# Changing an antibody against a YdhG-like domain-containing protein

The target is a YdhG-like domain-containing protein from Actinomycetes.

Target sequence: MGTVTDYLAAIDDAGRRAALTRVIDLARQVVPDAEEGMGYGMPALRHRGKPLVAVVWAAKHLSVFPFSSAVVDAVAGDLDGFSLSKGTIRFTEDRPVPDAVVARLVRLRADEIEGRR

Starting antibody Fv, numbered sequentially along each chain: VH: DVQLQESGPSLVKPSQTLSLTCSVTGDSVSSGTWSWIRKFPGNRLEYMGYVDSSGKTQYNPSLKSRISITRDTSKNQYYLDLNSVTTEDTATYYCANLFKGYWGQGTLVTVSA VL: DIVLTQSPATLSVTPGNSVSLSCRASQSVLDFLHWYQQKSHESPRLLIKFADDSMSGIPSRFSGSGSGTDFTLSINSVETEDFGMYFCQQSGEDTQTFGGGTKLEIK

Co-folded model of the target and the binder:
């Protein structure tokens, strides 16, 4: 069993589970050989031995962690109205991160890991 | 409903191996990440390491040559072995799932001749 | 290792007043900073994770803020049950670390 797969399966709320699963599914489309593991103490997709992306639910929001403040900064212009911090993009089931933005942030993070940025 | 309980000796002699068991109820050690943390006299907490759902481990580099964390999913337990202890290893030892915030009650282990 | 410096080491407060506890990281941990309470003879209790996400069942007078290197735990209108030790913990790299703690005590 993988760390991310186990985390998602344990989410009782079907809407939360589907919203976070969608982010992970998009990440796997961008980086098909991503492996499940740990990133900074949480379940995460990993690429070439480094954390790629993680998702978490909280009582009032959902989060995407790209493990890079530069990646958050790079996509911030496409996320007007979302709550952002240095390492976090927050969203809700009613207002998901657009698929194109998820794909772009994952590609940017993968490029950092690969040394292309 | 999740409970973690440490068990093992309270007194260990220098140079021996400290061995502790964490028994988990209400959740499965086969999923998630399960850690050992210790608290020294003087209130300093030290992360020791974890074992994850795939059985992979990560250890604090300061302990890497002496530490082993293993699990037994059929008993729903995971374990700490710390080799070659000295009096500086005297501490209260906790098992924990840090991501979920589950902690055991802690067990004091004294290393003394 | 990332060093977490908590200040003040001891904070004396009269119940009903509000306090702020500081945690500073030696390098950025992004949002991967967590707060614990530990009372005498008890195990640590996770209050806040990811800088500002309160755990279920934690009284609303507790809140967290910060990102990067500077983090704050705020307790509005301290109650007598709140006295004890408070620790920050980072998971912004593989080797996790804890701060030295702030003791919250009655004035």
């Amino acid at each position: 069993m993988g760390t991310v797969t186990d985390y998602l399966a344990a989410i009782d709320d079907a809407g939360r589970r589907a919203a976070l699963t969608r982010v992970i599914d998009l990440a796997r489309q961008v980086v098909p050989d991503a492996e499940e593991g740990m990133g900074y103490g949480m379940p995460a997709l990993r690429h070439r031995g480094k954390p790629l992306v993680a998702v978490v639910w909280a009582a009032k929001h959902l989060s995407v962690f790209p493990f890079s403040s530069a990646v958050v900064d790079a996509v911030a212009g496409d996320l007007d109205g979302f709550s952002l911090s240095k390492g976090t993009i927050r969203f809700t089931e009613d207002r998901p991160v657009p698929d194109a933005v998820v794909a772009r942030l994952v590609r940017l993070r993968a490029d950092e890991i690969e040394g292309r940025r | 409903d999740v409970q973690l309980q440490e068990s093992g000796p309270s007194l260990v002699k220098p140079s021996q191996t400290l061995s502790l068991t964490c028994s988990v109820t209400g959740d499965s050690v086969s999923s998630g990440t399960w850690s050992w943390i210790r608290k020294f006299p003087g209130n300093r907490l030290e992360y020791m390491g974890y074992v994850d759902s795939s059985g992979k481990t990560q250890y604090n580099p300061s302990l890497k040559s002496r530490i082993s964390i293993t699990r037994d999913t059929s008993k729903n337990q995971y374990y700490l072995d710390l080799n070659s202890v000295t009096t500086e290893d005297t501490a209260t030892y906790y098992c924990a799932n840090l991501f979920k915030g589950y902690w055991g009650q802690g067990t004091l282990v004294t290393v003394s001749a | 290792d990332i060093v977490l410096t908590q200040s003040p080491a001891t904070l004396s407060v009269t119940p009903g007043n509000s306090v702020s506890l500081s945690c500073r990281a030696s390098q950025s941990v992004l949002d991967f900073l967590h707060w614990y309470q530990q009372k005498s003879h008890e195990s640590p209790r996770l209050l806040i994770k990811f800088a500002d996400d309160s755990m279920s069942g934690i009284p609303s007078r507790f809140s967290g803020s910060g990102s990067g290197t500077d983090f704050t735990l705020s307790i509005n209108s301290v109650e007598t049950e709140d006295f004890g030790m408070y620790f920050c913990q980072q998971s912004g790299e593989d080797t996790q670390t804890f701060g030295g703690g702030t003791k919250l005590e009655i004035k």

The structures are predictions, and the binding outcomes are computed from their interfaces rather than measured.

## VL D31T

VL D31T is predicted to be favorable for binding. In CDR-L1, the aspartate hydrogen-bonds to target S85 and T88, whereas threonine keeps only the bond to T88. Losing a bond does not explain a gain, but a neutral hydroxyl may be cheaper to withdraw from water than a carboxylate. This design becomes the parent sequence, the one on which further changes are made and judged.

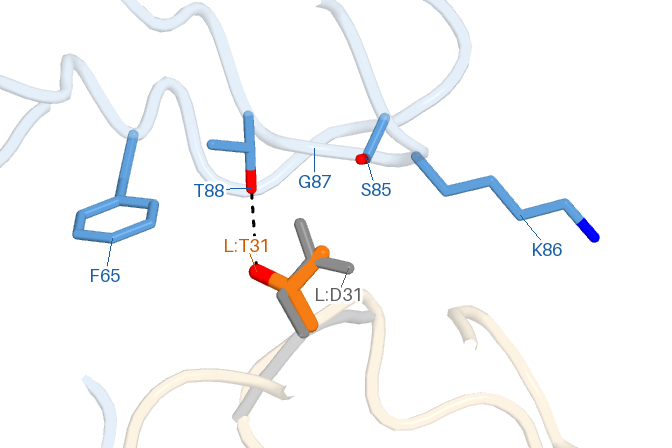
VL D31T with target S85 and T88, showing the old side chain in gray, the new one in orange and target residues in blue. Dashes in these pictures mark polar contacts in a single prediction; a bond that most other predictions lack is treated as absent in the text.

## VL F32W

Owing to VL F32W, the complex is expected to weaken greatly. The CDR-L1 phenylalanine packs against target Y40, M42, F65 and F67, a cluster of aromatic and nonpolar side chains. With tryptophan, no reliable binding pose emerges. The larger double ring may not fit the space that phenylalanine occupies, and the change is dropped.

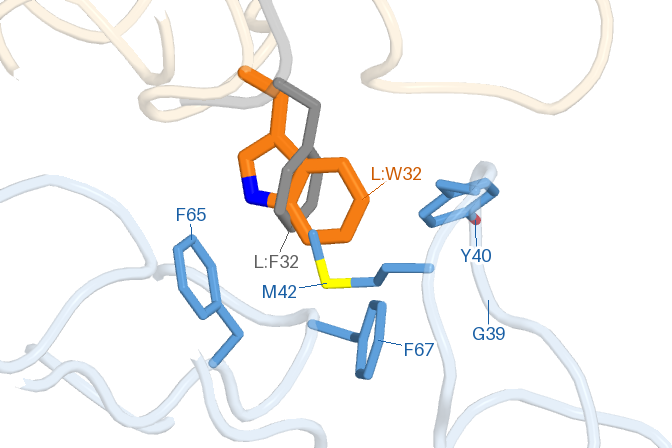
VL F32W with target Y40, M42, F65 and F67.

## VL F32N

The predicted effect of VL F32N on binding, judged against the parent sequence, is a large reduction. Again the antibody has no dependable placement. Asparagine is small and polar, a poor substitute for a ring lying against target Y40, M42, F65 and F67. Taken with the tryptophan result, this suggests that both shape and nonpolar character matter, so VL F32 stays.

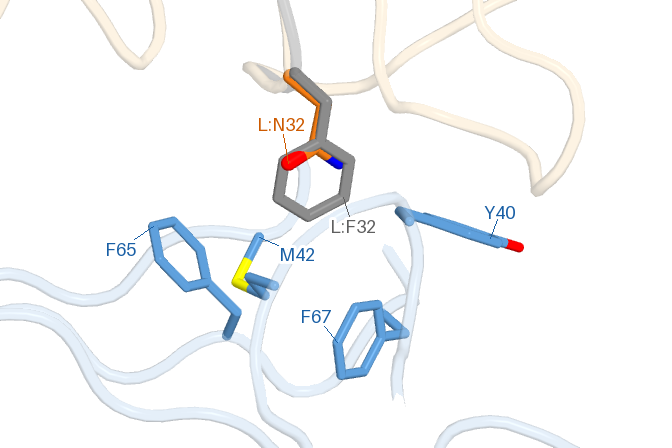
VL F32N, overlaid on the earlier design's pose, with target Y40, M42, F65 and F67.

## VL G92Q

The VL G92Q variant probably binds the target much worse, according to the prediction. The CDR-L3 glycine only grazes target Y40, yet glutamine leaves the pose unresolved. A residue with little contact can still matter: there may be no room for a side chain, or the loop may need backbone angles that glycine adopts easily. Glycine is retained.

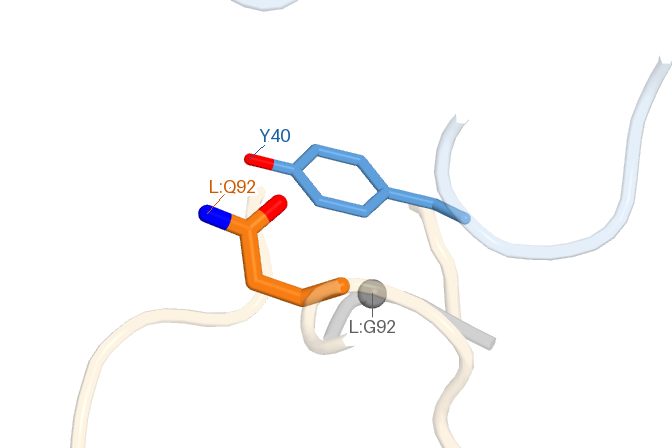
VL G92Q with target Y40.

## VL T31A and VL D52T

Should VL T31A and VL D52T be made together, recognition of the target is expected to deteriorate sharply. Alanine cannot make the threonine's hydrogen bond to target T88 and only brushes target K86 and T88. In CDR-L2, the salt bridge from VL D52 to target R90 gives way to a faint contact. Two polar interactions disappear at once, so this design cannot tell us which change is responsible. Neither is carried forward from it.

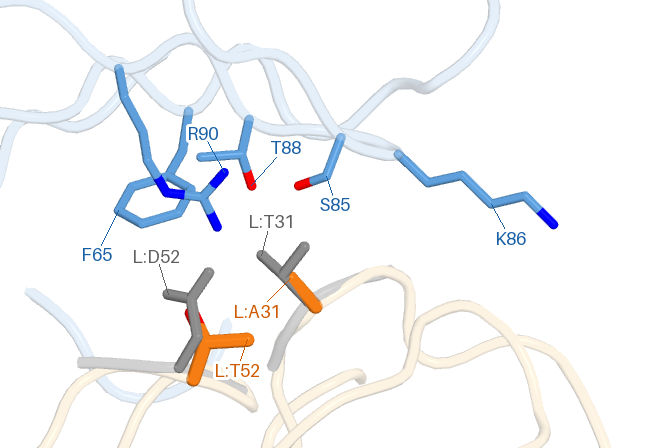
VL T31A and VL D52T with target K86, T88 and R90.

## VL D53E

What VL D53E produces in the model is weaker binding. The CDR-L2 aspartate packs against target A58 and hydrogen-bonds to target H61. Glutamate, longer by one methylene, keeps that bond, packs against target H61 and R90, and forms a salt bridge with the arginine. However, it leaves target A58, and VL F50 loses contact with target V56. The new charge pair apparently does not repay the lost packing, and aspartate stays.

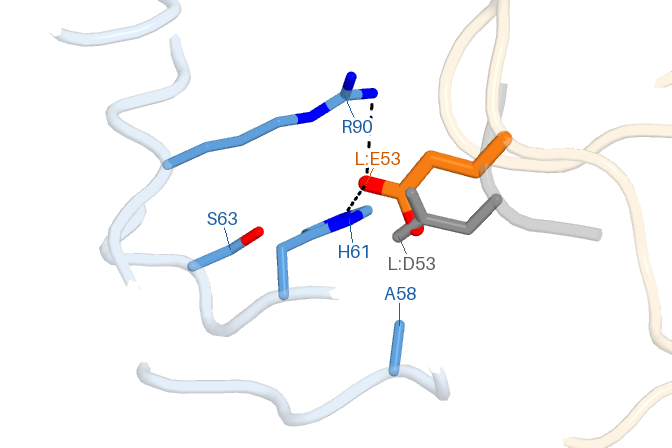
VL D53E with target A58, H61 and R90.

## VL T31G

VL T31G is predicted to be unfavorable for binding. Removing the side chain removes the hydrogen bond to target T88, leaving only a glancing contact with target K86. A bond from VH S53 to target D6 appears elsewhere, but seemingly does not compensate. This single change supports a useful role for the threonine, which is kept.

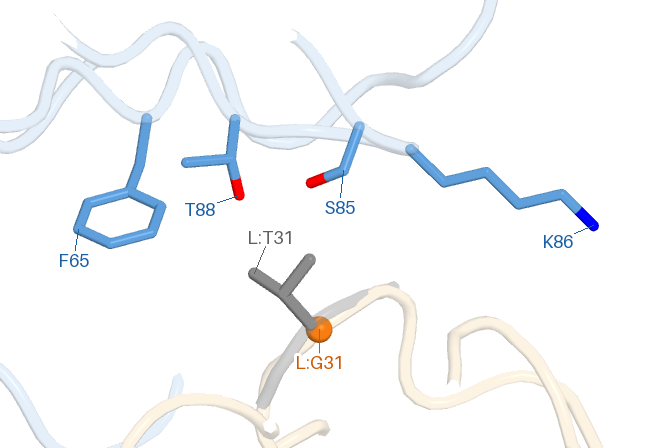
VL T31G with target K86 and T88.

## VL L30M

Owing to VL L30M, the modelled complex strengthens greatly. In the parent sequence, this CDR-L1 leucine packs against target F67 alone. Methionine keeps that contact and also reaches target S68, K86 and G87. Its longer, unbranched side chain probably follows the surface of these two target loops more closely.

The gain comes even though VH S31 loses its packing against target D6 and VL S91 loses its hydrogen bond to the backbone of target Y40. This design becomes the parent sequence.

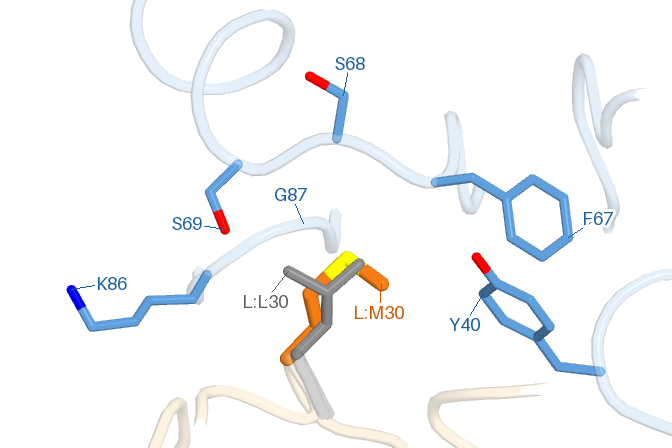
VL L30M with target F67, S68, K86 and G87.

## VL F32G and VL D52G

The computed effect of VL F32G with VL D52G on binding is a large reduction. Of the phenylalanine's contacts with the target's nonpolar cluster, VL G32 retains just a trace at target Y40. VL G52 gives up the salt bridge to target R90 and makes no lasting contact.

The pose shifts as well. VL M30 leaves target K86 and G87 and gains target F65, while VL D53 pairs with target R90 and VL S91 packs against target Y40. The missing ring is a plausible cause, given the earlier substitutions there, but the two changes are not separated. Both are discarded.

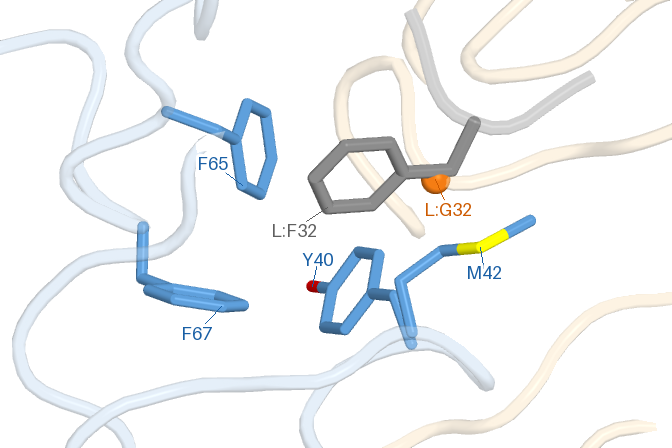
VL F32G with target Y40, M42, F65 and F67.

## VH S31K and VL T95G

The variant with VH S31K and VL T95G is predicted to bind the target better. In CDR-H1, lysine packs against target D6, which serine scarcely reaches. A positive side chain suits an acidic neighbor, although the modelled contact is packing rather than a salt bridge. VL position 95, in CDR-L3, has no persistent target contact as either residue.

Elsewhere, VL M30 now packs against target Y40, and VL S91 and VL E93 both hydrogen-bond to that tyrosine's backbone. Glycine may let CDR-L3 settle differently, but neither change can be credited alone. Both enter the parent sequence.

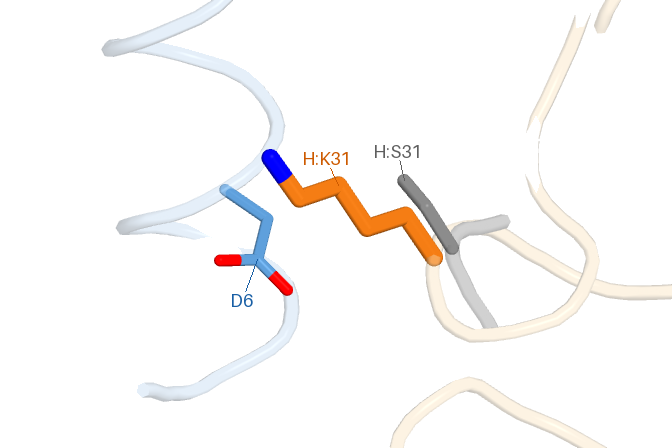
VH S31K with target D6.

## VH S30A

Should VH S30A be made, recognition of the target is expected to continue essentially unaltered. Neither serine nor alanine at this CDR-H1 position stays in contact with the target, so the hydroxyl has no interface bond to lose. The parent sequence keeps serine.

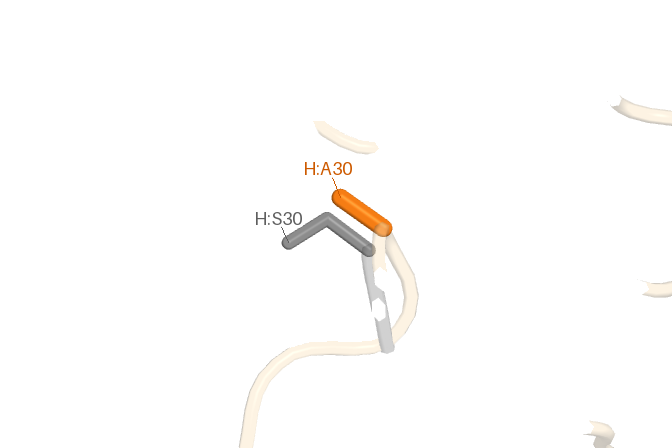
VH S30A, with no target residue near enough to be drawn.

## VL D52T

What VL D52T produces on its own is tighter predicted binding. Threonine gives up the salt bridge to target R90 and makes only marginal contact with it, so the contacts do not explain the gain. A salt bridge can be worth little once the cost of removing water from its charges is paid.

This result points toward VL T31A as the source of the earlier paired loss, although the parent sequence has changed since then. VL T52 is carried forward.

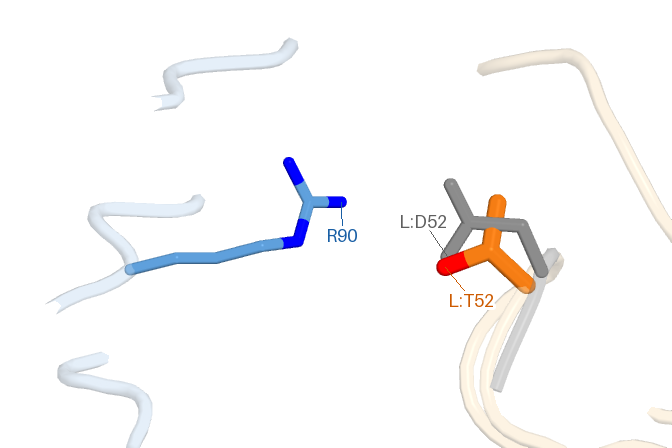
VL D52T with target R90.

## VH S53G

VH S53G is predicted to be about neutral for binding. In the parent sequence, this CDR-H2 serine only skims target G2, T3 and D6, and glycine has no consistent contact at all. Those light touches appear to contribute little. With nothing gained, serine stays.

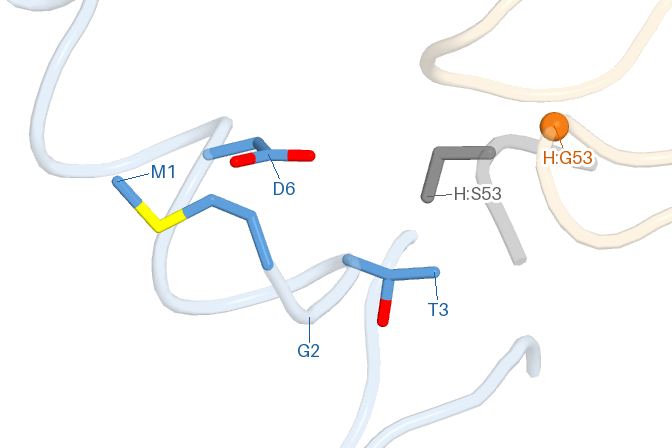
VH S53G with target G2, T3 and D6.

## VH F99R

Owing to VH F99R, the complex is expected to weaken severely. The CDR-H3 phenylalanine packs against target Y7, M42, P43 and V56, a largely nonpolar patch. Arginine loses all of this and merely grazes target G41, while VH K31 loses its packing against target D6. A flexible, charged side chain is probably ill suited to a surface that offers it no acidic partner. Phenylalanine is retained.

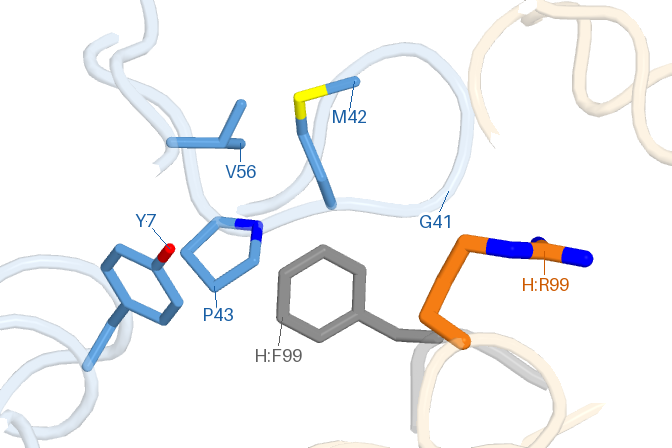
VH F99R with target Y7, G41, M42, P43 and V56.

## VH T33N

The predicted effect of VH T33N on binding, judged against the parent sequence, is roughly neutral. Threonine and asparagine at this CDR-H1 position both pack against target M38. The contact seems not to depend on the exact polar group, and the change is not adopted.

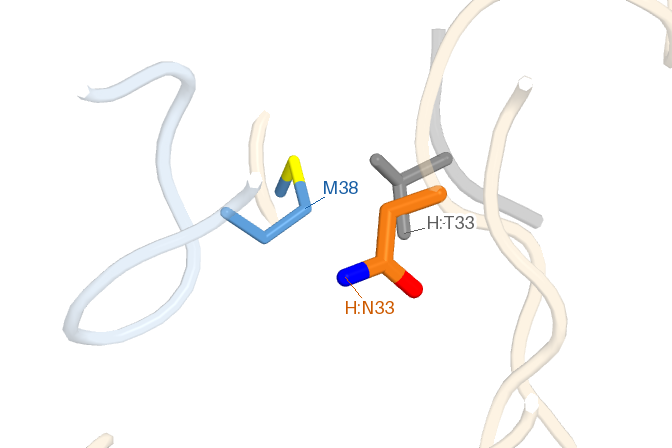
VH T33N with target M38.

## VL T31K

The VL T31K variant probably binds the target far worse, going by the model. Lysine loses the hydrogen bond to target T88, packs against target S85 and brings a positive charge close to target R90. That arginine gains a hydrogen bond from VL T52 and a salt bridge from VL D53, without rescuing the design. Charge repulsion likely compounds the lost bond, so threonine remains.

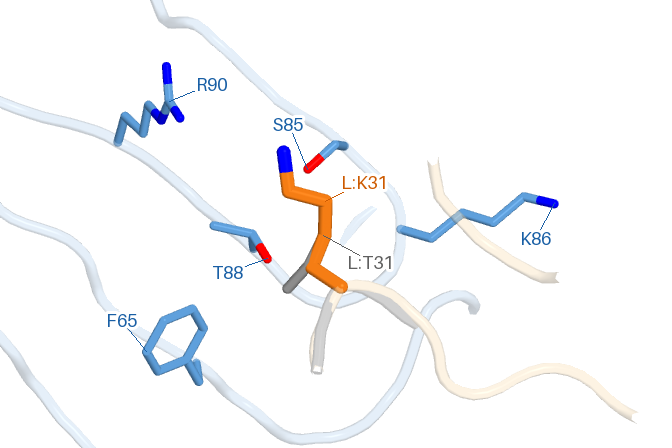
VL T31K with target S85, T88 and R90.

## VH T33V

Should VH T33V be made, predicted recognition of the target stays about the same. Valine has nearly the shape of threonine, with a methyl in place of the hydroxyl, and packs against target M38 as before. Together with the asparagine result, this suggests that modestly sized side chains serve here whether polar or not. The parent sequence is unchanged.

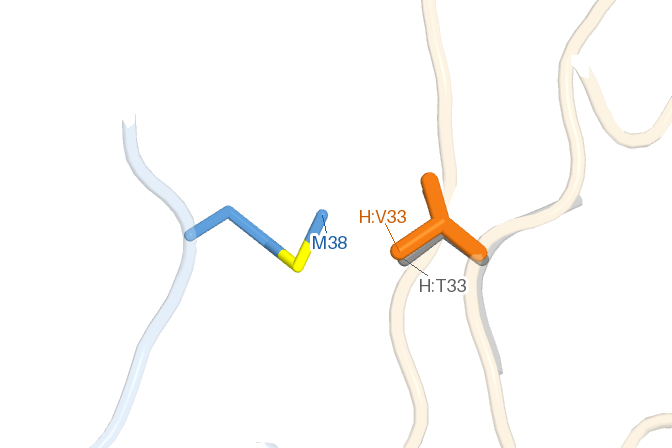
VH T33V with target M38.

## VL F32L and VL D53R

What VL F32L and VL D53R produce together is much weaker predicted binding. No trustworthy pose emerges, so the new contacts are unknown. Leucine is nonpolar but lacks the flat ring that lies against target Y40, M42, F65 and F67. Arginine replaces the aspartate that contacts target A58 and H61, and could repel nearby target R90. Either change or both could be responsible, and neither is kept.

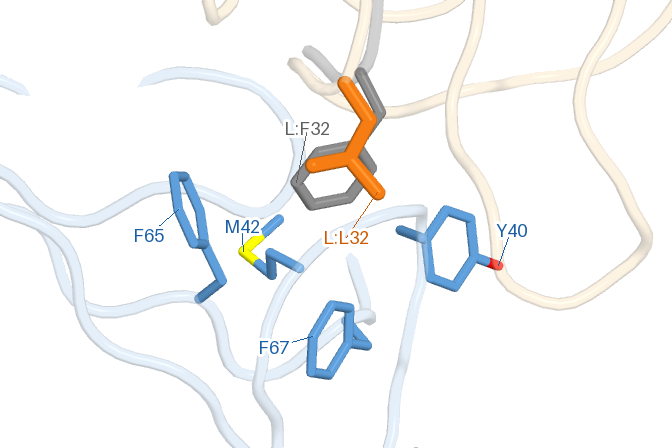
VL F32L, overlaid on the earlier design's pose, with target Y40, M42, F65 and F67.

## The resulting design and what the target favors

The best design carries VH S31K together with VL L30M, VL D31T, VL D52T and VL T95G. It is predicted to bind far better than the starting antibody, with a confidently modelled interface.

Final sequence: VH: DVQLQESGPSLVKPSQTLSLTCSVTGDSVSKGTWSWIRKFPGNRLEYMGYVDSSGKTQYNPSLKSRISITRDTSKNQYYLDLNSVTTEDTATYYCANLFKGYWGQGTLVTVSA VL: DIVLTQSPATLSVTPGNSVSLSCRASQSVMTFLHWYQQKSHESPRLLIKFATDSMSGIPSRFSGSGSGTDFTLSINSVETEDFGMYFCQQSGEDGQTFGGGTKLEIK

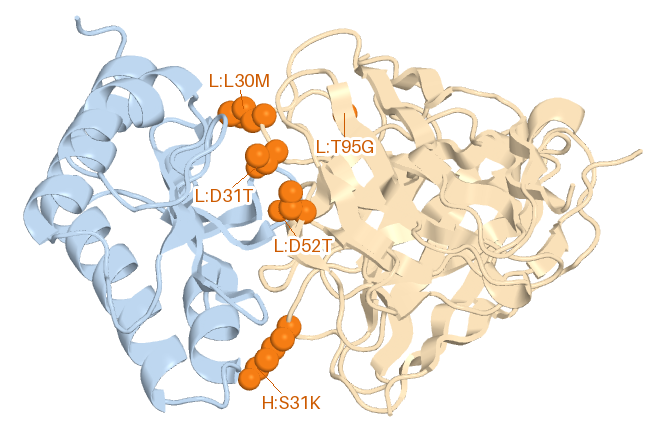
The final complex, with the target in pale blue, the binder in pale orange and the side chains that differ from the start as orange spheres.

The predictions favor an interface built on nonpolar packing around target M42. VL F32 meets target Y40, M42, F65 and F67, and VH F99 meets target Y7, M42, P43 and V56. No replacement tried matches phenylalanine at either position. VL F50, never varied, packs against target M42, V56 and F65. Beside this core, the long, flexible methionine at VL 30 is preferred to leucine, extending the packing to target S68, K86 and G87.

Around the edge, they favor short polar side chains: threonine at VL 31 to bond with target T88, threonine at VL 52, and aspartate at VL 53 for target A58 and H61. In CDR-L3, glycine is preferred to glutamine at VL 92, between VL S91 and VL E93, which both bond to the backbone of target Y40. VL E93 also forms a salt bridge with target R46. VH K31 and VL G95 are supported only as a pair, while VH positions 30, 33 and 53 tolerate the changes tried.

The predictions argue against resizing the VL F32 ring, putting charge at VH 99, removing the hydrogen bond at VL 31 or placing lysine there, close to target R90. They also give no reason to pursue a salt bridge to that arginine, since one design loses ground while gaining such a bridge and another improves while giving one up.